Substitutions in a minibinder against an Acinetobacter DUF6968 family protein

The binder covers a surface of the Acinetobacter DUF6968 family protein made up of one face of a helix, the neighboring strands and their loops, and a stretch near the C-terminus. Hydrophobic side chains there are interspersed with charged and polar groups. Every structure and outcome here is computed, and none has been confirmed by experiment.

Target sequence, which may be one domain of the protein: MENYVATREYELNTDKKITVYLGKPYLFKGDYRCDLEIVGFEEKIESYAMGIDSIQAIFLALTKIGTLLYTSEDYKNGKLTLYESSNLDIPYPSSIADLVKK

Starting binder, 93 residues: QKLSESKEEKKRRLLRQTLEDLKEEIDKSDPDSEQSKKMKALIEKLIKSVDEKKATKEDIKSFYEAAKSYAKEKGNRRILAIVFQLHLQVFGN

Computed backbone of the complex, before any changes:
Amino acid sequence: MENYVATREYELNTDKKITVYLGKPYLFKGDYRCDLEIVGFEEKIESYAMGIDSIQAIFLALTKIGTLLYTSEDYKNGKLTLYESSNLDIPYPSSIADLVKK
Amino acid sequence: QKLSESKEEKKRRLLRQTLEDLKEEIDKSDPDSEQSKKMKALIEKLIKSVDEKKATKEDIKSFYEAAKSYAKEKGNRRILAIVFQLHLQVFGN
Repeated sequence: MENYVATREYELNTDKKITVYLGKPYLFKGDYRCDLEIVGFEEKIESYAMGIDSIQAIFLALTKIGTLLYTSEDYKNGKLTLYESSNLDIPYPSSIADLVKK
Repeated sequence: QKLSESKEEKKRRLLRQTLEDLKEEIDKSDPDSEQSKKMKALIEKLIKSVDEKKATKEDIKSFYEAAKSYAKEKGNRRILAIVFQLHLQVFGN
């Protein structure tokens, strides 16, 4: 993603990384759209969220990133960290709170 | 701009879009299984109810539980993420 407004790198194992990108929210068909990208898994993930305003679009996009990270096999297996912590410090749906380690 | 449009109109449009996205993602992953055909039929039924302004929160919650179960059975994280987005849009976190 070339025109992102936010990015973060997560550690994957000792020698790889997962990079997340958050796009600038923009008006799309009358609602706000916020694109997201996750690079470093076996396949690149490109998605988006739509909101009634730009704040909701950002929040939903961040929460979708959180879902995709916390539900990954790499996270389950303890291989995905942020500053060596299992706390990925990103929003996630409350329904997956049981997947979030310690 | 949509400043004169009601919040409820925006919510219906966003819910409709999320349901279309879910159908599209099923088509990319496993379009032909019986579970996928049934799930797409449920999506189309809910879209119709949304368009007719007849969808209740109970209808959407029942759909959410079915869609979550489908996503988990398929092991499809992209679909699961869309299903959670639907829940957040309607019920919050």

The binder's first helix lies over the target's Asp31, Tyr48 and Met50 to Ile52. Its fourth helix runs along the target helix bearing Leu60, Lys64 and Leu68, and its tail reaches the loop around target Pro93. Each mutant is built on the current lead and compared with it, beginning with the starting design.

Mutant 1. A81L enlarges binder Ala81, in the fourth helix, whose methyl group rests against target Lys64, Thr67 and Leu68. With this substitution, the target is predicted to find the binder a far looser partner. No reliable bound arrangement emerges. Leucine matches the hydrophobic surroundings, but the helices probably approach too closely to leave room for it.

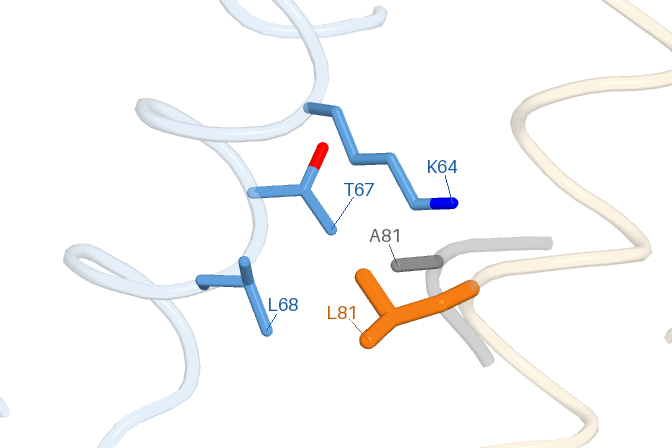
A81L beside target Lys64, Thr67 and Leu68, with the old side chain in gray, the new one in orange and target residues in blue. These views use one predicted model apiece and draw its polar contacts as dashes; the text goes by what most predictions agree on, which may be fewer bonds.

Mutant 2. A81N puts a polar amide in place of the same methyl group, facing target Lys64, Thr67 and Leu68. In this mutant, predicted recognition of the target is much poorer, and the binder cannot be placed with confidence. Asparagine is also larger than alanine, and burying its amide without hydrogen-bond partners may add to the cost. Ala81 stays.

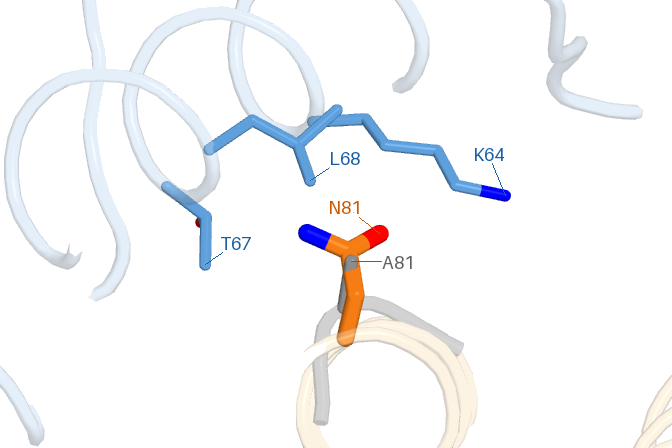
A81N with target Lys64, Thr67 and Leu68.

Mutant 3. K2I replaces Lys2, which lies in the binder's N-terminal loop and touches target Gly30. The modelled complex is about as tight as with the current lead. Ile2 makes no lasting contact with the target, which suggests that the original contact from this loop contributes little. The substitution is not kept.

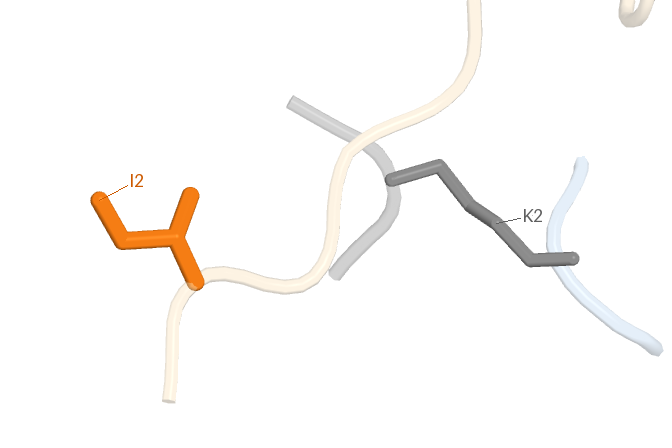
K2I, with the old binder laid onto the new pose and no target residue near enough to draw.

Mutant 4. N93H changes the binder's last residue, which hydrogen-bonds to the backbone of target Tyr92 and to Ser94 and leans on Pro93. The expected effect is that binding gets neither stronger nor weaker. His93 gives up Tyr92 and Pro93 but still bonds to Ser94, partly through its own backbone. Since backbone bonding is available to either residue, the side chain may matter little here. Asn93 stays.

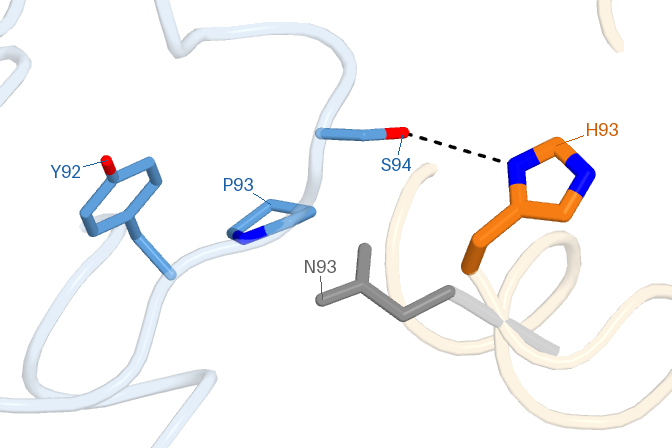
N93H with target Tyr92, Pro93 and Ser94.

Mutant 5. F84Y adds a hydroxyl to binder Phe84, whose ring extends from the fourth helix to target Thr67, Pro93, Ser95 and Ile96. Following this substitution, predicted binding is essentially unaltered. Tyr84 meets the same residues, so the ring seems to do the work and the hydroxyl finds no partner. Elsewhere, binder Gln85 trades its hydrogen bond with target Lys64 for one with the Leu60 backbone, and binder Asn93 loses a backbone bond to target Ser94. Phe84 is retained.

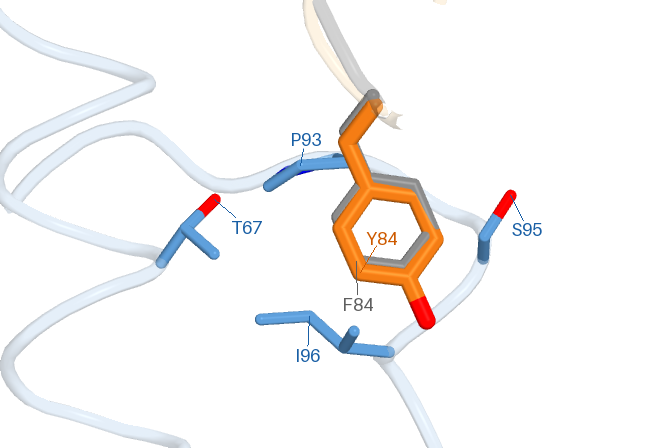
F84Y with target Thr67, Pro93, Ser95 and Ile96.

Mutant 6. D21K/R77M alters both binding helices. Binder Asp21, in the first, hydrogen-bonds to target Tyr48. Binder Arg77, in the fourth, lies along target Leu68, Thr71 and Ser72, bonding to Thr71 and the Leu68 backbone. If this pair is engineered into the binder, the target is expected to find it a much looser partner. No convincing complex forms in the prediction. Lysine reverses the charge beside Tyr48, and methionine cannot donate arginine's hydrogen bonds. Either or both could be responsible, and neither is kept.

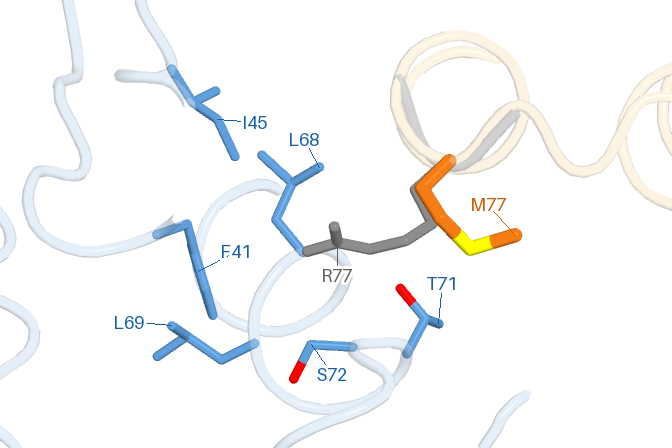
R77M, with the mutant laid onto the earlier design's pose, beside target Ile45, Leu68, Thr71 and Ser72.

Mutant 7. L80W places tryptophan at binder Leu80, a fourth-helix residue that only grazes target Thr71. In this mutant, computed recognition of the target is far poorer, and the binding position becomes uncertain. So light an original contact explains little. The bulky indole may crowd the target helix or disturb the binder's own fold. Leu80 stays.

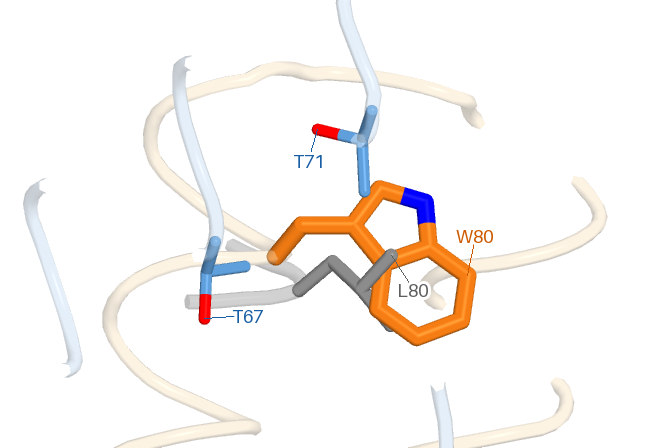
L80W, with the mutant laid onto the earlier design's pose, beside target Thr67 and Thr71.

Mutant 8. A81Y brings an aromatic ring to binder Ala81, in its seat against target Lys64, Thr67 and Leu68. The predicted complex is far looser than with the current lead, again with no dependable placement. Aliphatic, polar and aromatic replacements now fare alike, which points to size as their shared problem.

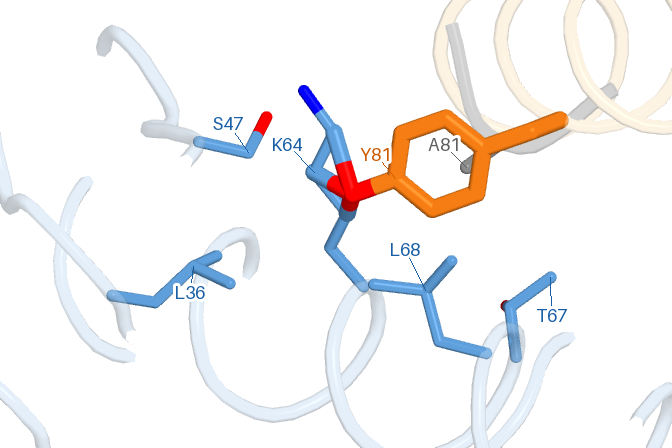
A81Y with target Leu36, Ser47, Lys64, Thr67 and Leu68.

Mutant 9. R78M replaces binder Arg78, which reaches from the fourth helix to touch target Ile45 and hydrogen-bond to the Lys44 backbone. The expected effect is that binding gets stronger. Met78 settles instead against target Ser47 and Leu68, where a strand meets the helix. A flexible, uncharged side chain probably covers Leu68 well, and this appears to outweigh the lost hydrogen bond. The R78M mutant becomes the current lead.

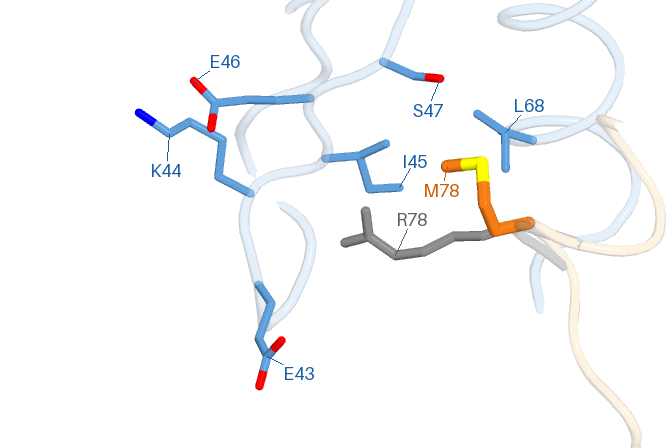
R78M with target Lys44, Ile45, Ser47 and Leu68.

Mutant 10. R77S/Q85E shortens binder Arg77, which spans target Leu68, Thr71 and Ser72, and puts a negative charge on binder Gln85, a hydrogen-bond partner of target Lys64. Following these substitutions, modelled binding is about the same. Ser77 keeps only a hydrogen bond to Thr71. Glu85 forms a salt bridge with Lys64, touches Ala49 and bonds to the Met50 backbone. Binder Gln89 also bonds to that backbone, and binder Arg13 meets target Gly30, while binder Lys7 leaves target Ile52. Gains and losses may cancel, or both substitutions may be neutral. Neither is carried forward.

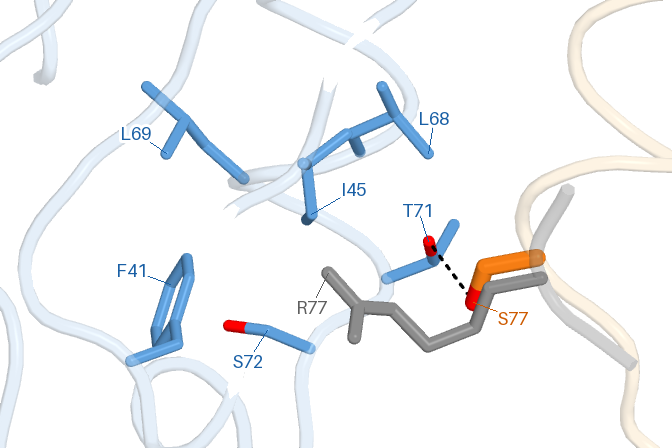
R77S with target Ile45, Leu68, Thr71 and Ser72.

Mutant 11. R77P puts proline at binder Arg77, the hydrogen-bond donor to target Thr71 and the Leu68 backbone. With this substitution, the target is predicted to find the binder a looser partner. Pro77 merely brushes Leu68 and Thr71. Unlike arginine or serine, it has no hydrogen bond to donate, and its rigid ring may also reshape this end of the fourth helix. Arg77 stays.

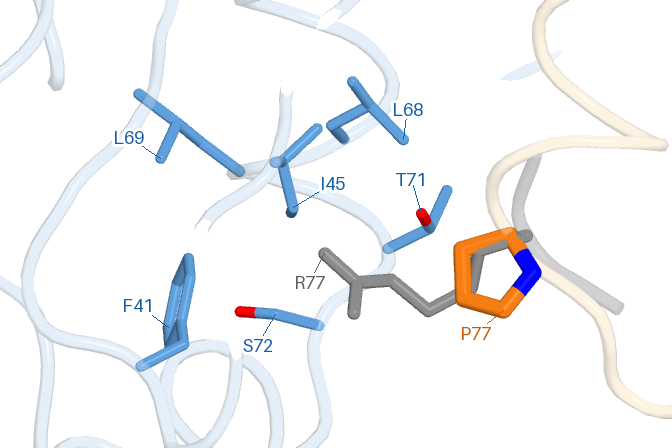
R77P with target Ile45, Leu68, Thr71 and Ser72.

Mutant 12. A81V/F84L enlarges binder Ala81, against target Lys64, Thr67 and Leu68, and removes the ring of binder Phe84 from target Thr67, Pro93, Ser95 and Ile96. In this mutant, predicted recognition of the target is poorer. Val81 reaches only Lys64, and Leu84 only Pro93. Binder Gln85 moves its hydrogen bond from target Lys64 to the Leu60 backbone, and binder Leu88 gains target Phe59, while binder Leu14 and Met78 lose target Met50 and Ser47, respectively. Valine may prop the helices apart and leucine may underfill the aromatic site, but their effects cannot be separated. Both are dropped.

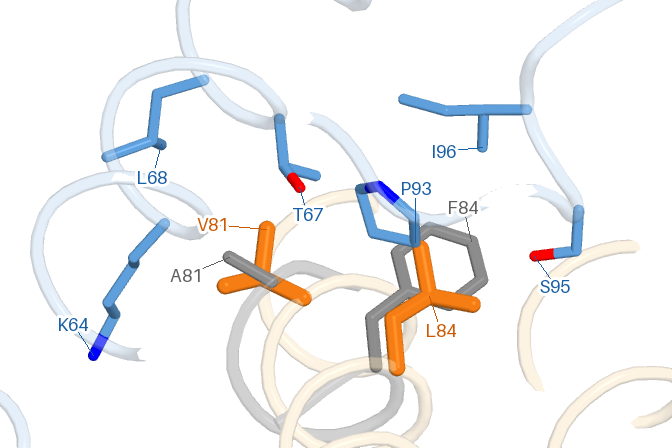
A81V/F84L with target Lys64, Thr67, Leu68, Pro93, Ser95 and Ile96.

Mutant 13. Q17Y replaces binder Gln17, a first-helix residue in marginal contact with target Tyr48. The computed complex is about as tight as with the current lead. Tyr17 lies against target Asp31 and Met50 and hydrogen-bonds to Asp31. Binder Asp21 still touches target Tyr48 but exchanges that hydrogen bond for a salt bridge with Lys64, and binder Gln85 switches from Lys64 to the Leu60 backbone. The new contacts seem to rearrange the polar network without net benefit, so Gln17 stays.

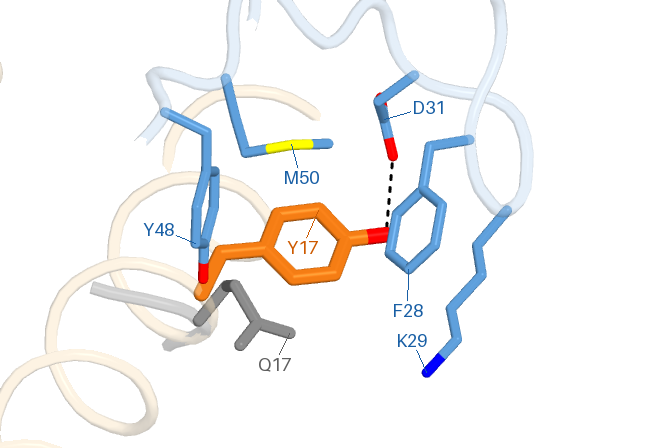
Q17Y with target Lys29, Asp31, Tyr48 and Met50.

Mutant 14. R77N gives a short amide to binder position 77, where arginine covers target Leu68, Thr71 and Ser72. The predicted effect is that binding gets neither stronger nor weaker. Asn77 touches Thr71 and hydrogen-bonds to its backbone, while binder Met78 loses contact with target Ser47. Taken with the serine and proline mutants, this suggests that a polar link to Thr71 matters more than length or charge. The current lead is unchanged.

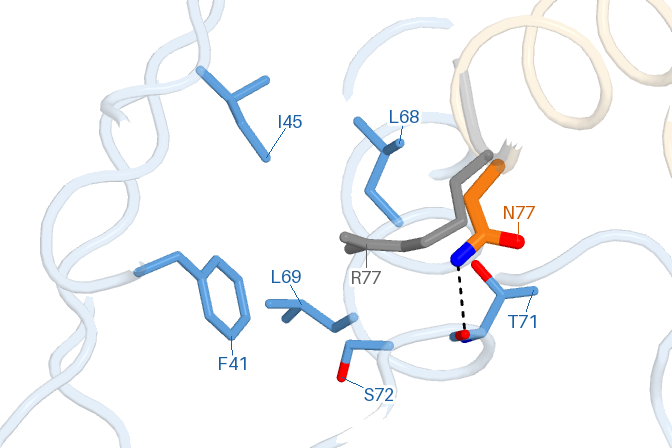
R77N with target Ile45, Leu68, Thr71 and Ser72.

Mutant 15. L14F/R77K enlarges binder Leu14, which sits in the first helix against target Asp31, Met50, Gly51 and Ile52, and swaps lysine for the Arg77 bonded to target Leu68 and Thr71. Following these substitutions, predicted binding is sharply reduced, and no trustworthy bound position is found. Because position 77 accepts asparagine and lysine preserves the charge, crowding by phenylalanine near Gly51 is the likelier cause, though neither substitution is tested alone. The pair is dropped.

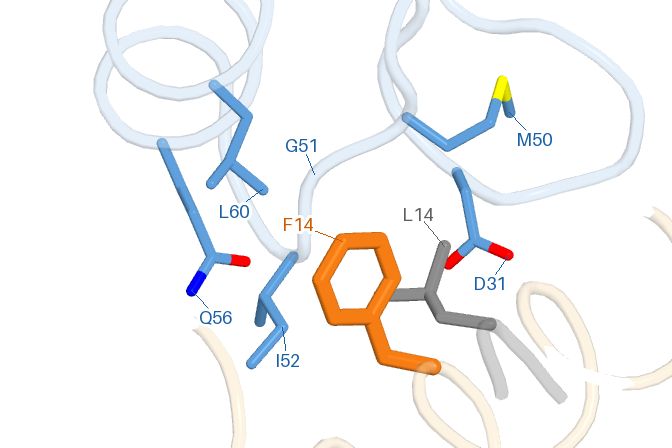
L14F with target Asp31, Met50, Gly51 and Ile52.

Mutant 16. K11T/L14V shortens two residues of the first helix: Lys11, which has no persistent target contact, and Leu14, on target Asp31, Met50, Gly51 and Ile52. If this pair is engineered into the binder, the target is expected to find it a tighter partner. Val14 keeps all of leucine's neighbors, and Thr11 skims target Ile52. Binder Lys10 gains a salt bridge with target Asp31 and a hydrogen bond to the Gly30 backbone, and binder Gln17 bonds to target Lys29. Smaller side chains may let the helix seat closer to this loop, although the gain cannot be assigned to either substitution. Both are carried forward.

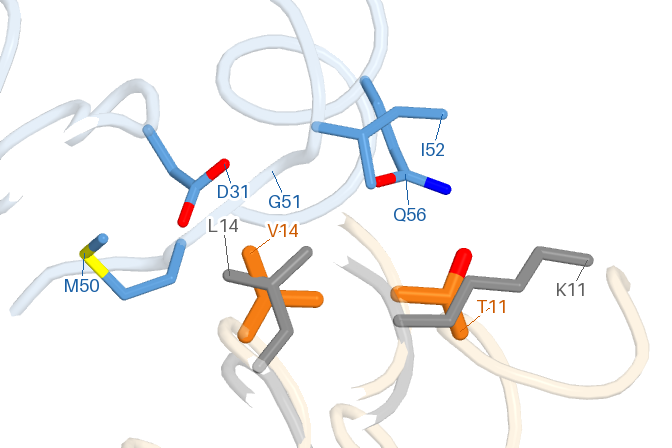
K11T/L14V with target Asp31, Met50, Gly51 and Ile52.

The best design overall is K11T/L14V/R78M. Its interface is modelled with confidence, and it is predicted to bind far better than the starting design.

Final sequence: QKLSESKEEKTRRVLRQTLEDLKEEIDKSDPDSEQSKKMKALIEKLIKSVDEKKATKEDIKSFYEAAKSYAKEKGNRMILAIVFQLHLQVFGN

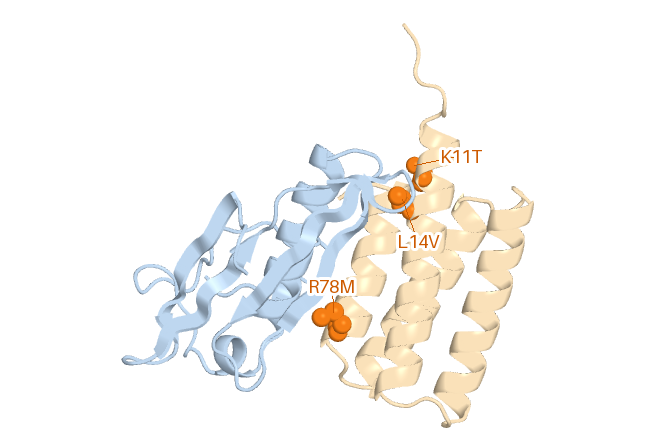
The whole final complex, with the target in pale blue, the binder in pale orange and the side chains that differ from the start as orange spheres.

Against this target, the predictions favor two closely seated helices. On the binder's fourth helix, they favor alanine at 81 against target Lys64, Thr67 and Leu68, methionine over arginine at 78 beside Ser47 and Leu68, and an aromatic ring at 84 on Thr67 and the Pro93 loop. Position 77 appears to need a polar side chain that can bond to target Thr71. Binder Gln85 bonds to target Lys64, and binder Leu88, never varied, covers target Leu60 and Thr63.

On the first helix, the predictions favor a compact hydrophobic residue at 14 over target Met50 to Ile52, with valine doing best in the company of Thr11. Around it, binder Lys10 and Arg13 pair with target Asp31, and binder Gln17 and Asp21 bond to target Lys29 and Tyr48. The substitutions tried near the termini make little difference. The predictions argue against enlarging position 81, tryptophan at 80 and proline at 77. Phenylalanine at 14, lysine at 21, methionine at 77 and leucine at 84 also warrant caution, though each is seen only alongside another substitution.